Scientist: What are we starting from, and how does it sit on the target?

The target, a DUF7662 domain-containing protein from a Dehalococcoidia bacterium, or possibly one domain of it: MEINCLVCGKAIEIPQFIDTDNYDGQINCPACKSLLQVRLFGSKLRRYEVVERGAVAAESNPGQVVGGEIDVESIARYNPLRDYLATYRAAQLNMTFEHIEHIIEAKLETAAYTFKSWWENDRENPQAIAWLEAGWEVEDVDMQRRGVVFKRAKTRQPHS

The starting design, a 92-residue minibinder: SGLVKRRAREFTENLARAVEEGKREGSDEKIEEERERLIRELFGLVPFSEEDKRKVENVAKPFAMHLKKGRDKEETMEEMYNFLVDLIGKYN

In silico complex, binder last:
Amino acid sequence: MEINCLVCGKAIEIPQFIDTDNYDGQINCPACKSLLQVRLFGSKLRRYEVVERGAVAAESNPGQVVGGEIDVESIARYNPLRDYLATYRAAQLNMTFEHIEHIIEAKLETAAYTFKSWWENDRENPQAIAWLEAGWEVEDVDMQRRGVVFKRAKTRQPHS
Amino acid sequence: SGLVKRRAREFTENLARAVEEGKREGSDEKIEEERERLIRELFGLVPFSEEDKRKVENVAKPFAMHLKKGRDKEETMEEMYNFLVDLIGKYN
């Protein structure tokens, strides 16, 4: 039985000593060393949460994609947007959905036109990885006019 | 109009229920299976074009993902409902 790490996205093979019919406990991702809470029942994943992010993931790329099943092809679709935004020096950039479609040479997903939450600055969203990695954040979205306001991301997380 | 709204509501609520059950069980596979079942059921009830079938498929997965996160659940439900009312209504 395999699951994807919620922190680094790599496949984790459930160790053979774990009873996949009835297990409630924690496992480590062998790649990023993150600690994950796992509830298995009837060979199904019933609960899956991050308990603690691994030091390797934090050191290598603290903004790295985490959680869920993230399709690499879905991330790559937005690479042209990432590259476009990375060339800009302005503090703010306003774009239409159509302008973004021109840049990525494809239509945006229907969800982009449907859900305001599609535009959240959440690294679990493949599209958000593009603008976050380029150093930008969505400040506002107008679903009626189909426009997005990007602002330069500020350094966050001086957690000490 | 009443039938369109009922179909939109039932799909939205049934998929949201599947997400809640899958969260409780920790099973993304269960969410995916139920999403696909609900989509097939809706396609049996509404004669969608191939383009509109793709629109339904394209919104259903992000809807489930956003509900799993638990933020803005009511707004996300309303957005899905309104999308389906508009889309199903084309086949009135």
């Amino acid at each position: 039985m395999e699951i994807n790490c919620l922190v680094c996205g790599k496949a984790i093979e459930i160790p053979q000593f774990i009873d996949t019919d009835n297990y409630d406990g924690q496992i480590n991702c062998p790649a990023c060393k993150s600690l994950l809470q796992v509830r298995l029942f009837g060979s199904k994943l019933r609960r899956y949460e991050v308990v603690e992010r691994g030091a390797v993931a934090a050191e290598s790329n603290p903004g790295q994609v985490v959680g869920g099943e993230i399709d690499v092809e879905s991330i790559a679709r937005y690479n042209p947007l990432r590259d476009y935004l990375a060339t800009y020096r302005a503090a703010q950039l306003n774009m239409t959905f159509e302008h973004i479609e021109h840049i990525i040479e494809a239509k945006l997903e229907t969800a982009a036109y449907t859900f305001k939450s599609w535009w959240e600055n959440d690294r679990e969203n493949p599209q958000a990885i593009a603008w976050l990695e380029a150093g930008w954040e969505v400040e506002d979205v107008d679903m009626q006019r189909r426009g997005v306001v990007f602002k330069r991301a500020k350094t966050r997380q001086p957690h000490s | 109009s009443g039938l369109v709204k009922r179909r939109a509501r039932e799909f939205t609520e049934n998929l949201a229920r599947a997400v809640e059950e899958g969260k409780r069980e920790g099973s993304d596979e269960k969410i995916e299976e139920e999403r696909e079942r609900l989509i097939r059921e809706l396609f049996g009830l509404v004669p969608f074009s191939e383009e509109d079938k793709r629109k339904v498929e394209n919104v259903a997965k992000p809807f489930a993902m956003h509900l799993k996160k638990g933020r803005d659940k009511e707004e996300t439900m309303e957005e899905m409902y309104n999308f389906l009312v508009d889309l199903i209504g084309k086949y009135n």

Colleague: The design is helical, and the model cannot settle on where it docks. Every structure and effect we discuss is computed, so treat it as plausible but untested by experiment.

Scientist: What does Glu25→Lys do in the binder's first helix?

Colleague: Predicted affinity is about the same. The charge reverses, but the binder has no dependable placement with either residue.

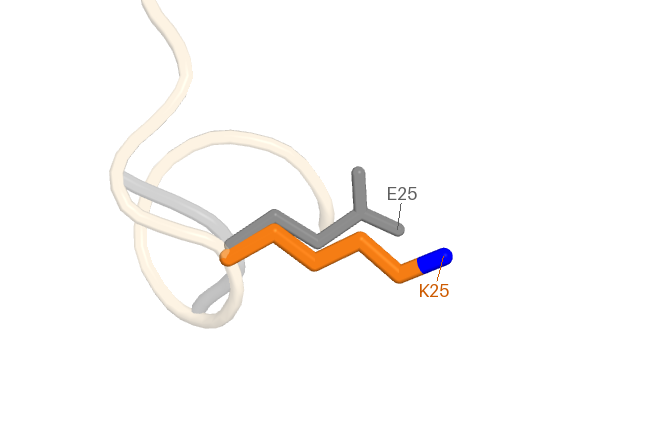
Glu25→Lys, with the old side chain gray and the new one orange; target residues are blue in these close-ups, though none is near enough to appear here. Here and below, any dashes link polar atoms that lie close in one sampled model; the discussion ignores those that don't recur across predictions.

Scientist: And Phe63→Leu, in helix 3?

Colleague: That mutant comes out behind in the prediction. Leucine keeps the hydrophobic character and gives up the ring, but with the docking uncertain, no contact explains the loss.

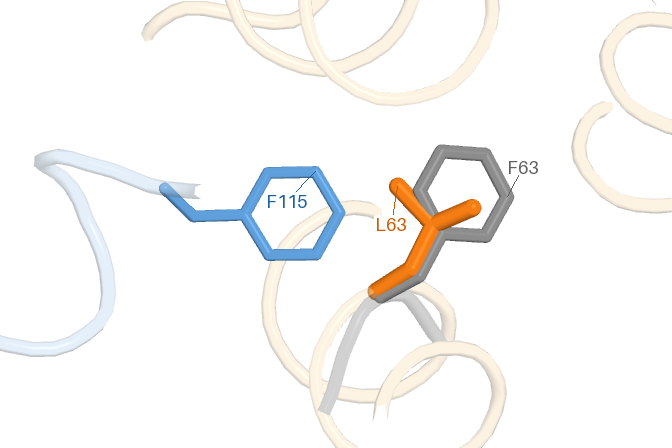
Phe63→Leu, with target Phe115.

Scientist: What about Lys55→Ser, in the same helix?

Colleague: It is less likely to bind, by the model. A long, positive side chain becomes short and neutral. Neither version docks reliably, so the cause is unclear.

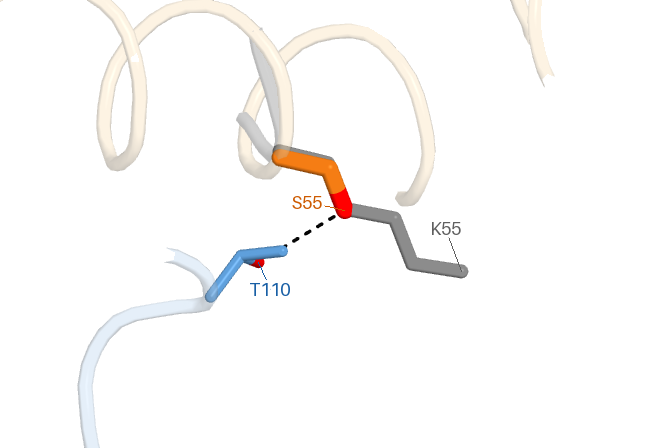
Lys55→Ser, with target Thr110.

Scientist: How does Glu32→Lys fare in helix 2?

Colleague: It comes out level in the prediction. This charge reversal also leaves the placement unresolved, and the starting design remains the parent sequence.

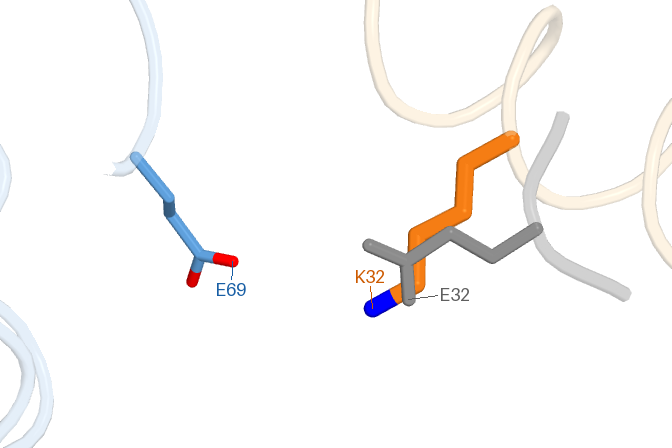
Glu32→Lys, with target Glu69.

Scientist: What happens with His66→Phe, in helix 3?

Colleague: Predicted affinity rises sharply. The binder now takes a defined position, with its Phe66 against target Phe115, Ser117 and Trp118. Histidine's ring is polar and costly to strip of water, so a nonpolar ring probably suits this aromatic patch better. This mutant becomes the parent sequence.

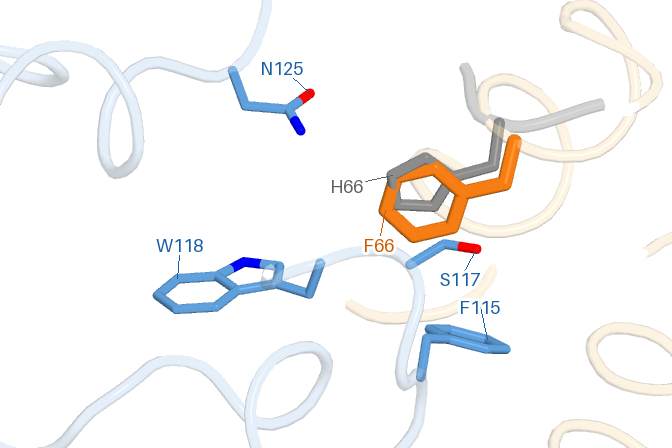
His66→Phe, with target Phe115, Ser117, Trp118 and Asn125.

Scientist: And Ile88→Met, in helix 4?

Colleague: The predicted stability of the complex hardly changes. Both side chains are hydrophobic, and neither keeps in contact with the target.

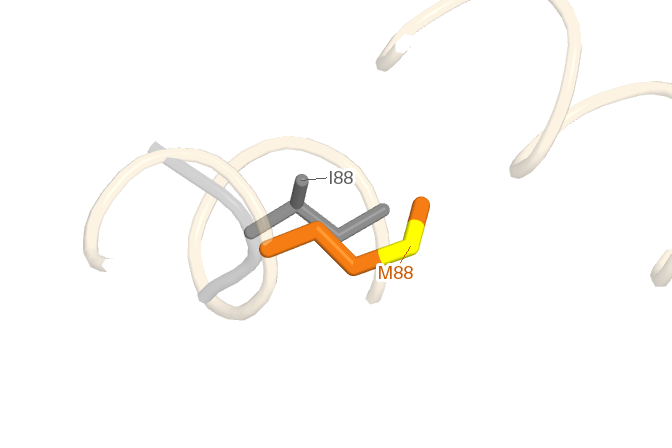
Ile88→Met, with no target residue close enough to show.

Scientist: What does Glu79→Ala do, in that same helix?

Colleague: It is predicted to destabilize the complex. The binder's Glu79 lies against target Phe115 and hydrogen-bonds to the backbone of target Lys116. Alanine still touches Phe115 but cannot make that bond, which may account for the loss. The binder also shifts, and its Glu75 meets Lys116, apparently without making up the difference.

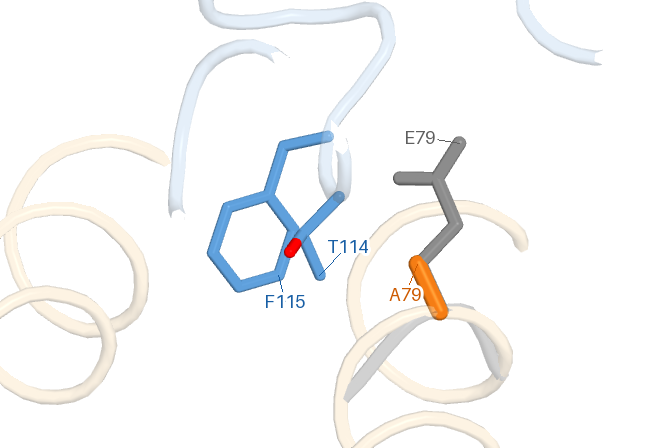
Glu79→Ala, with target Thr114 and Phe115.

Scientist: How about Phe66→Ser?

Colleague: Predicted affinity falls steeply. Serine hydrogen-bonds to target Ser117, but the ring's packing against Phe115, Ser117 and Trp118 is gone. A hydrogen bond that water could supply just as well seems a poor trade for buried nonpolar surface.

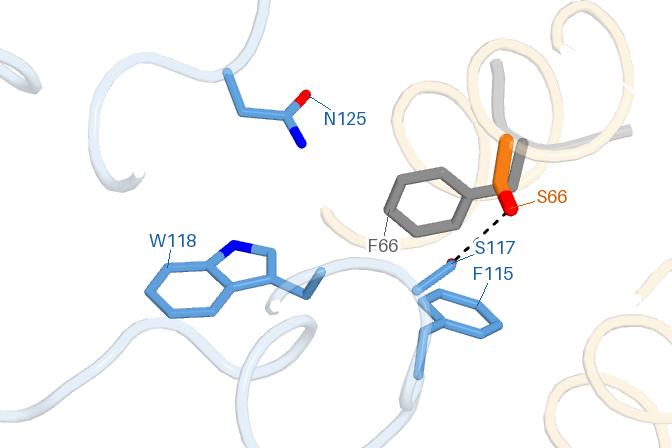
Phe66→Ser, with target Phe115, Ser117, Trp118 and Asn125.

Scientist: And Val59→Phe, in helix 3?

Colleague: By the model, that mutant is far less likely to bind. Valine nestles against target Thr110 and Phe115, whereas with phenylalanine the binder loses its defined placement. The ring is probably too bulky for the space.

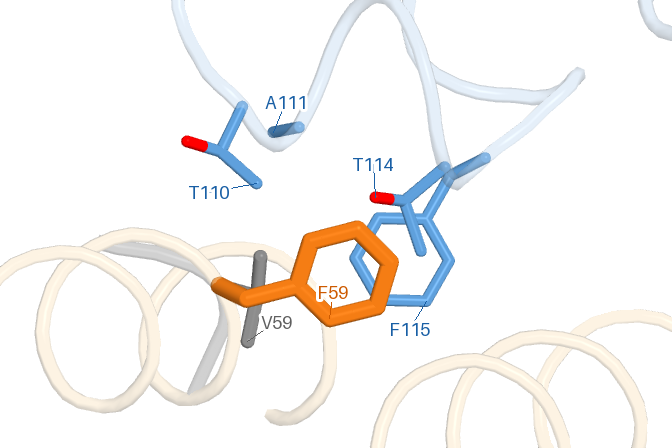
Val59→Phe, with target Thr110, Ala111, Thr114 and Phe115.

Scientist: What does Phe66→Thr give?

Colleague: It comes out behind in the prediction. Like serine, threonine trades the aromatic packing for a hydrogen bond to target Ser117, and here the binder shifts. The loss is smaller than with serine, though the contacts don't show why. The parent sequence keeps Phe66.

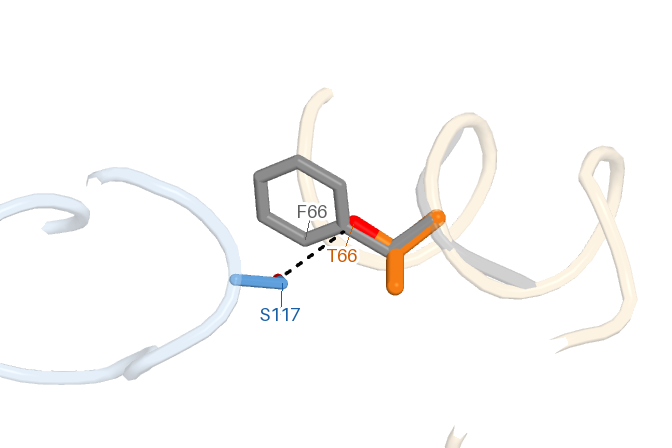
Phe66→Thr, with target Ser117.

Scientist: What about Glu10→Lys, in helix 1?

Colleague: Predicted affinity holds steady. Neither residue makes lasting contact with the target, so the charge here probably matters little.

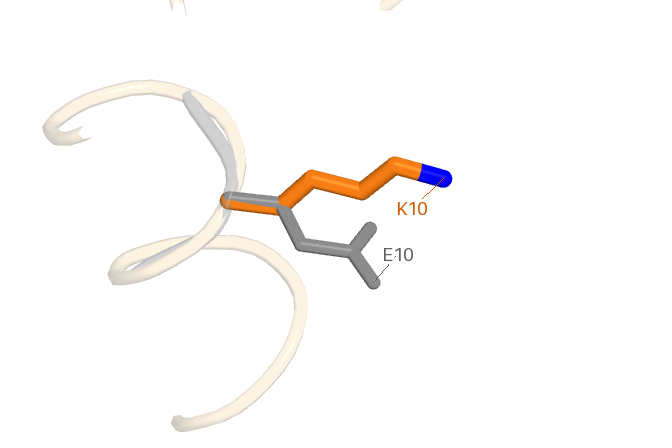
Glu10→Lys, with no target residue close enough to show.

Scientist: And Pro62→Trp, in helix 3?

Colleague: It is predicted to stabilize the complex greatly. Proline touches target Ala111 and Phe115. Tryptophan keeps those contacts, extends to Glu109, Trp118 and Asn125, and hydrogen-bonds to Glu109. Its broad ring system with an NH donor seems well matched to a hydrophobic patch with a polar rim.

The binder's Asn58 also gains hydrogen bonds, to target Glu109 and the backbone of Thr110 and Ala111. Removing a proline may help the helix too, and we cannot separate these effects. The new parent sequence carries both Trp62 and Phe66.

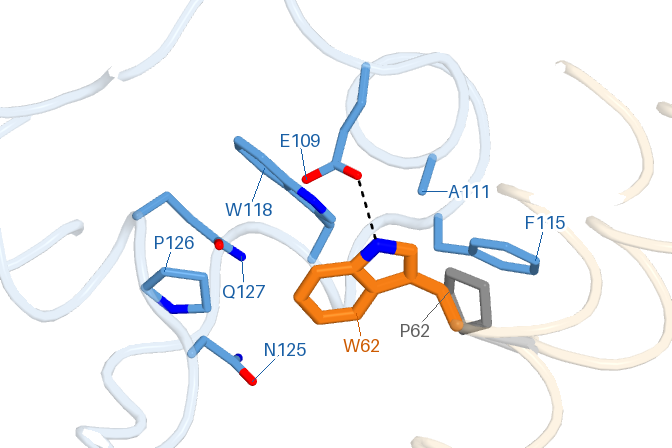
Pro62→Trp, with target Glu109, Ala111, Phe115, Trp118 and Asn125 among the residues shown.

Scientist: How does Val59→Thr compare?

Colleague: It comes out about even in the prediction. Threonine has nearly valine's shape and touches the same target residues, now Thr110, Thr114 and Phe115. Size seems to matter more here than being strictly nonpolar.

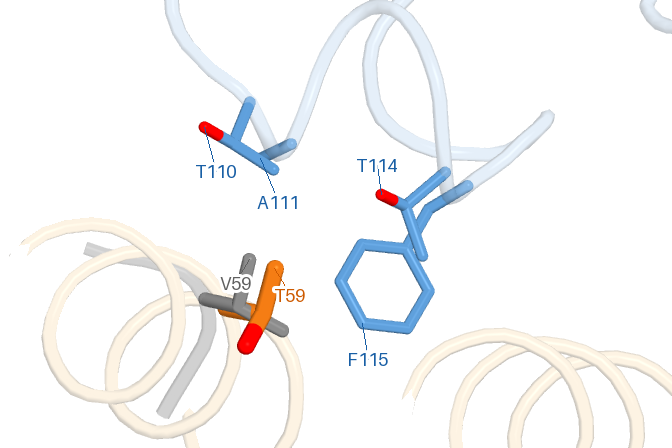
Val59→Thr, with target Thr110, Ala111, Thr114 and Phe115.

Scientist: What about Glu79→Gln?

Colleague: The mutant is about as likely to bind, by the model. Glutamine keeps the contact with target Phe115 and the hydrogen bond to the Lys116 backbone, while the binder's Glu75 comes to rest against Lys116. Taken with the alanine result, this suggests position 79 needs reach and a hydrogen-bonding group, with the charge optional.

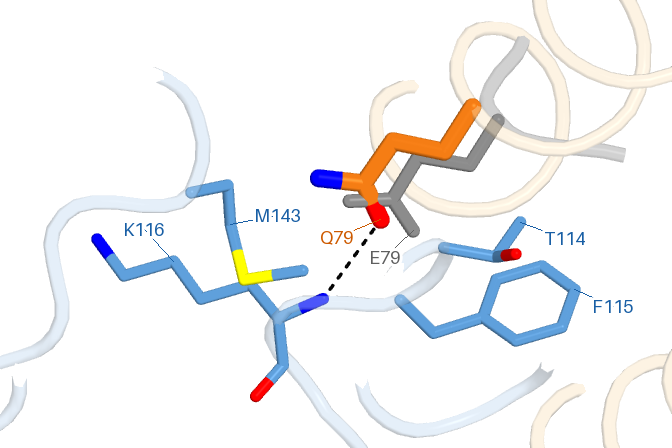
Glu79→Gln, with target Thr114, Phe115, Lys116 and Met143.

Scientist: And Met65→Ala, in helix 3?

Colleague: Predicted affinity is essentially unchanged. Methionine only grazes target Asn125, so little appears to be lost when alanine falls short of it.

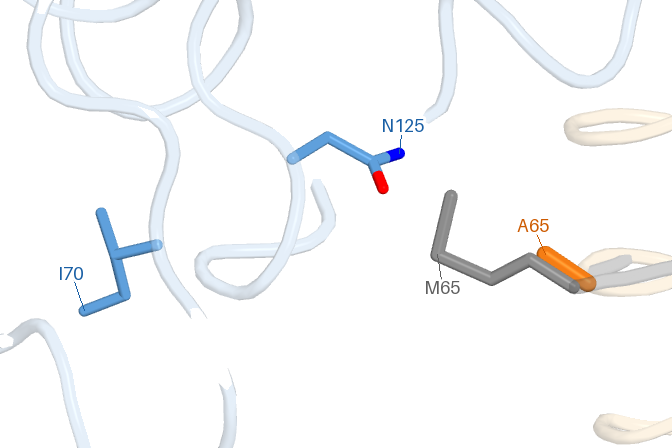
Met65→Ala, with target Ile70 and Asn125.

Scientist: What does Val59→Pro do?

Colleague: It ties with the parent sequence in the prediction. Proline still touches target Thr110 and Phe115 but no longer Thr114, and the binder's Asn58 takes up packing against Thr110 as its Lys55 lets go. Proline often disrupts helices, yet here its compact ring seems to be accommodated.

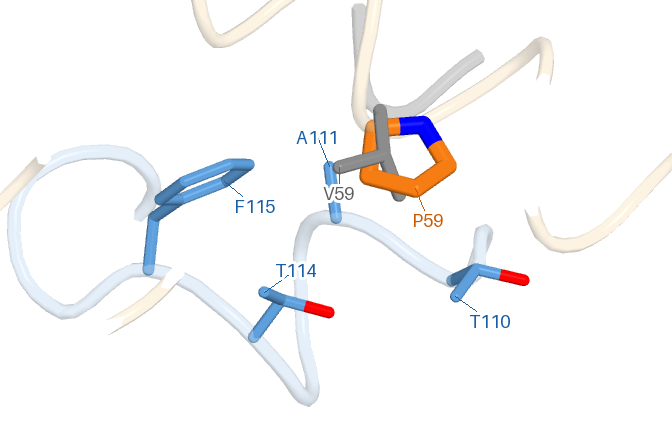
Val59→Pro, with target Thr110, Ala111, Thr114 and Phe115.

Scientist: Which design comes out best overall?

Colleague: The one with just two replacements, His66→Phe and Pro62→Trp. It is far ahead of the start in the prediction, and its modelled interface is confident.

Its sequence: SGLVKRRAREFTENLARAVEEGKREGSDEKIEEERERLIRELFGLVPFSEEDKRKVENVAKWFAMFLKKGRDKEETMEEMYNFLVDLIGKYN

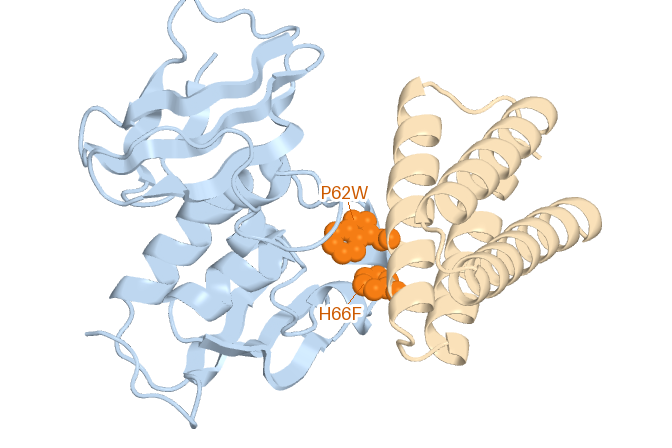
The whole final complex, with the target pale blue, the binder pale orange and the side chains changed from the start as orange spheres.

Scientist: So what does this target want from a binder?

Colleague: The predictions favor covering target Phe115 and Trp118 with large aromatic side chains from helix 3: phenylalanine at binder position 66, and tryptophan at 62, where it also bonds to target Glu109. The binder's Val59, Phe63, Thr76, Glu79 and Met80 complete the enclosure of Phe115, while its Phe83 rests on target Thr110 and Thr114.

Around that core, they favor glutamate or glutamine at 79 to reach the target's Lys116 backbone, and a compact residue at 59. The binder's Asn58 bonds to the target's Glu109 to Ala111 stretch, and its Lys69 and Arg71 form salt bridges with the acidic loop holding target Glu120, Asp122 and Glu124, though no mutant tests those three binder positions.

The predictions argue against histidine or small polar residues at 66, proline at 62, a bulky ring at 59 and alanine at 79. Keeping Phe63 and Lys55 looks prudent too, although that evidence comes from designs whose docking is uncertain.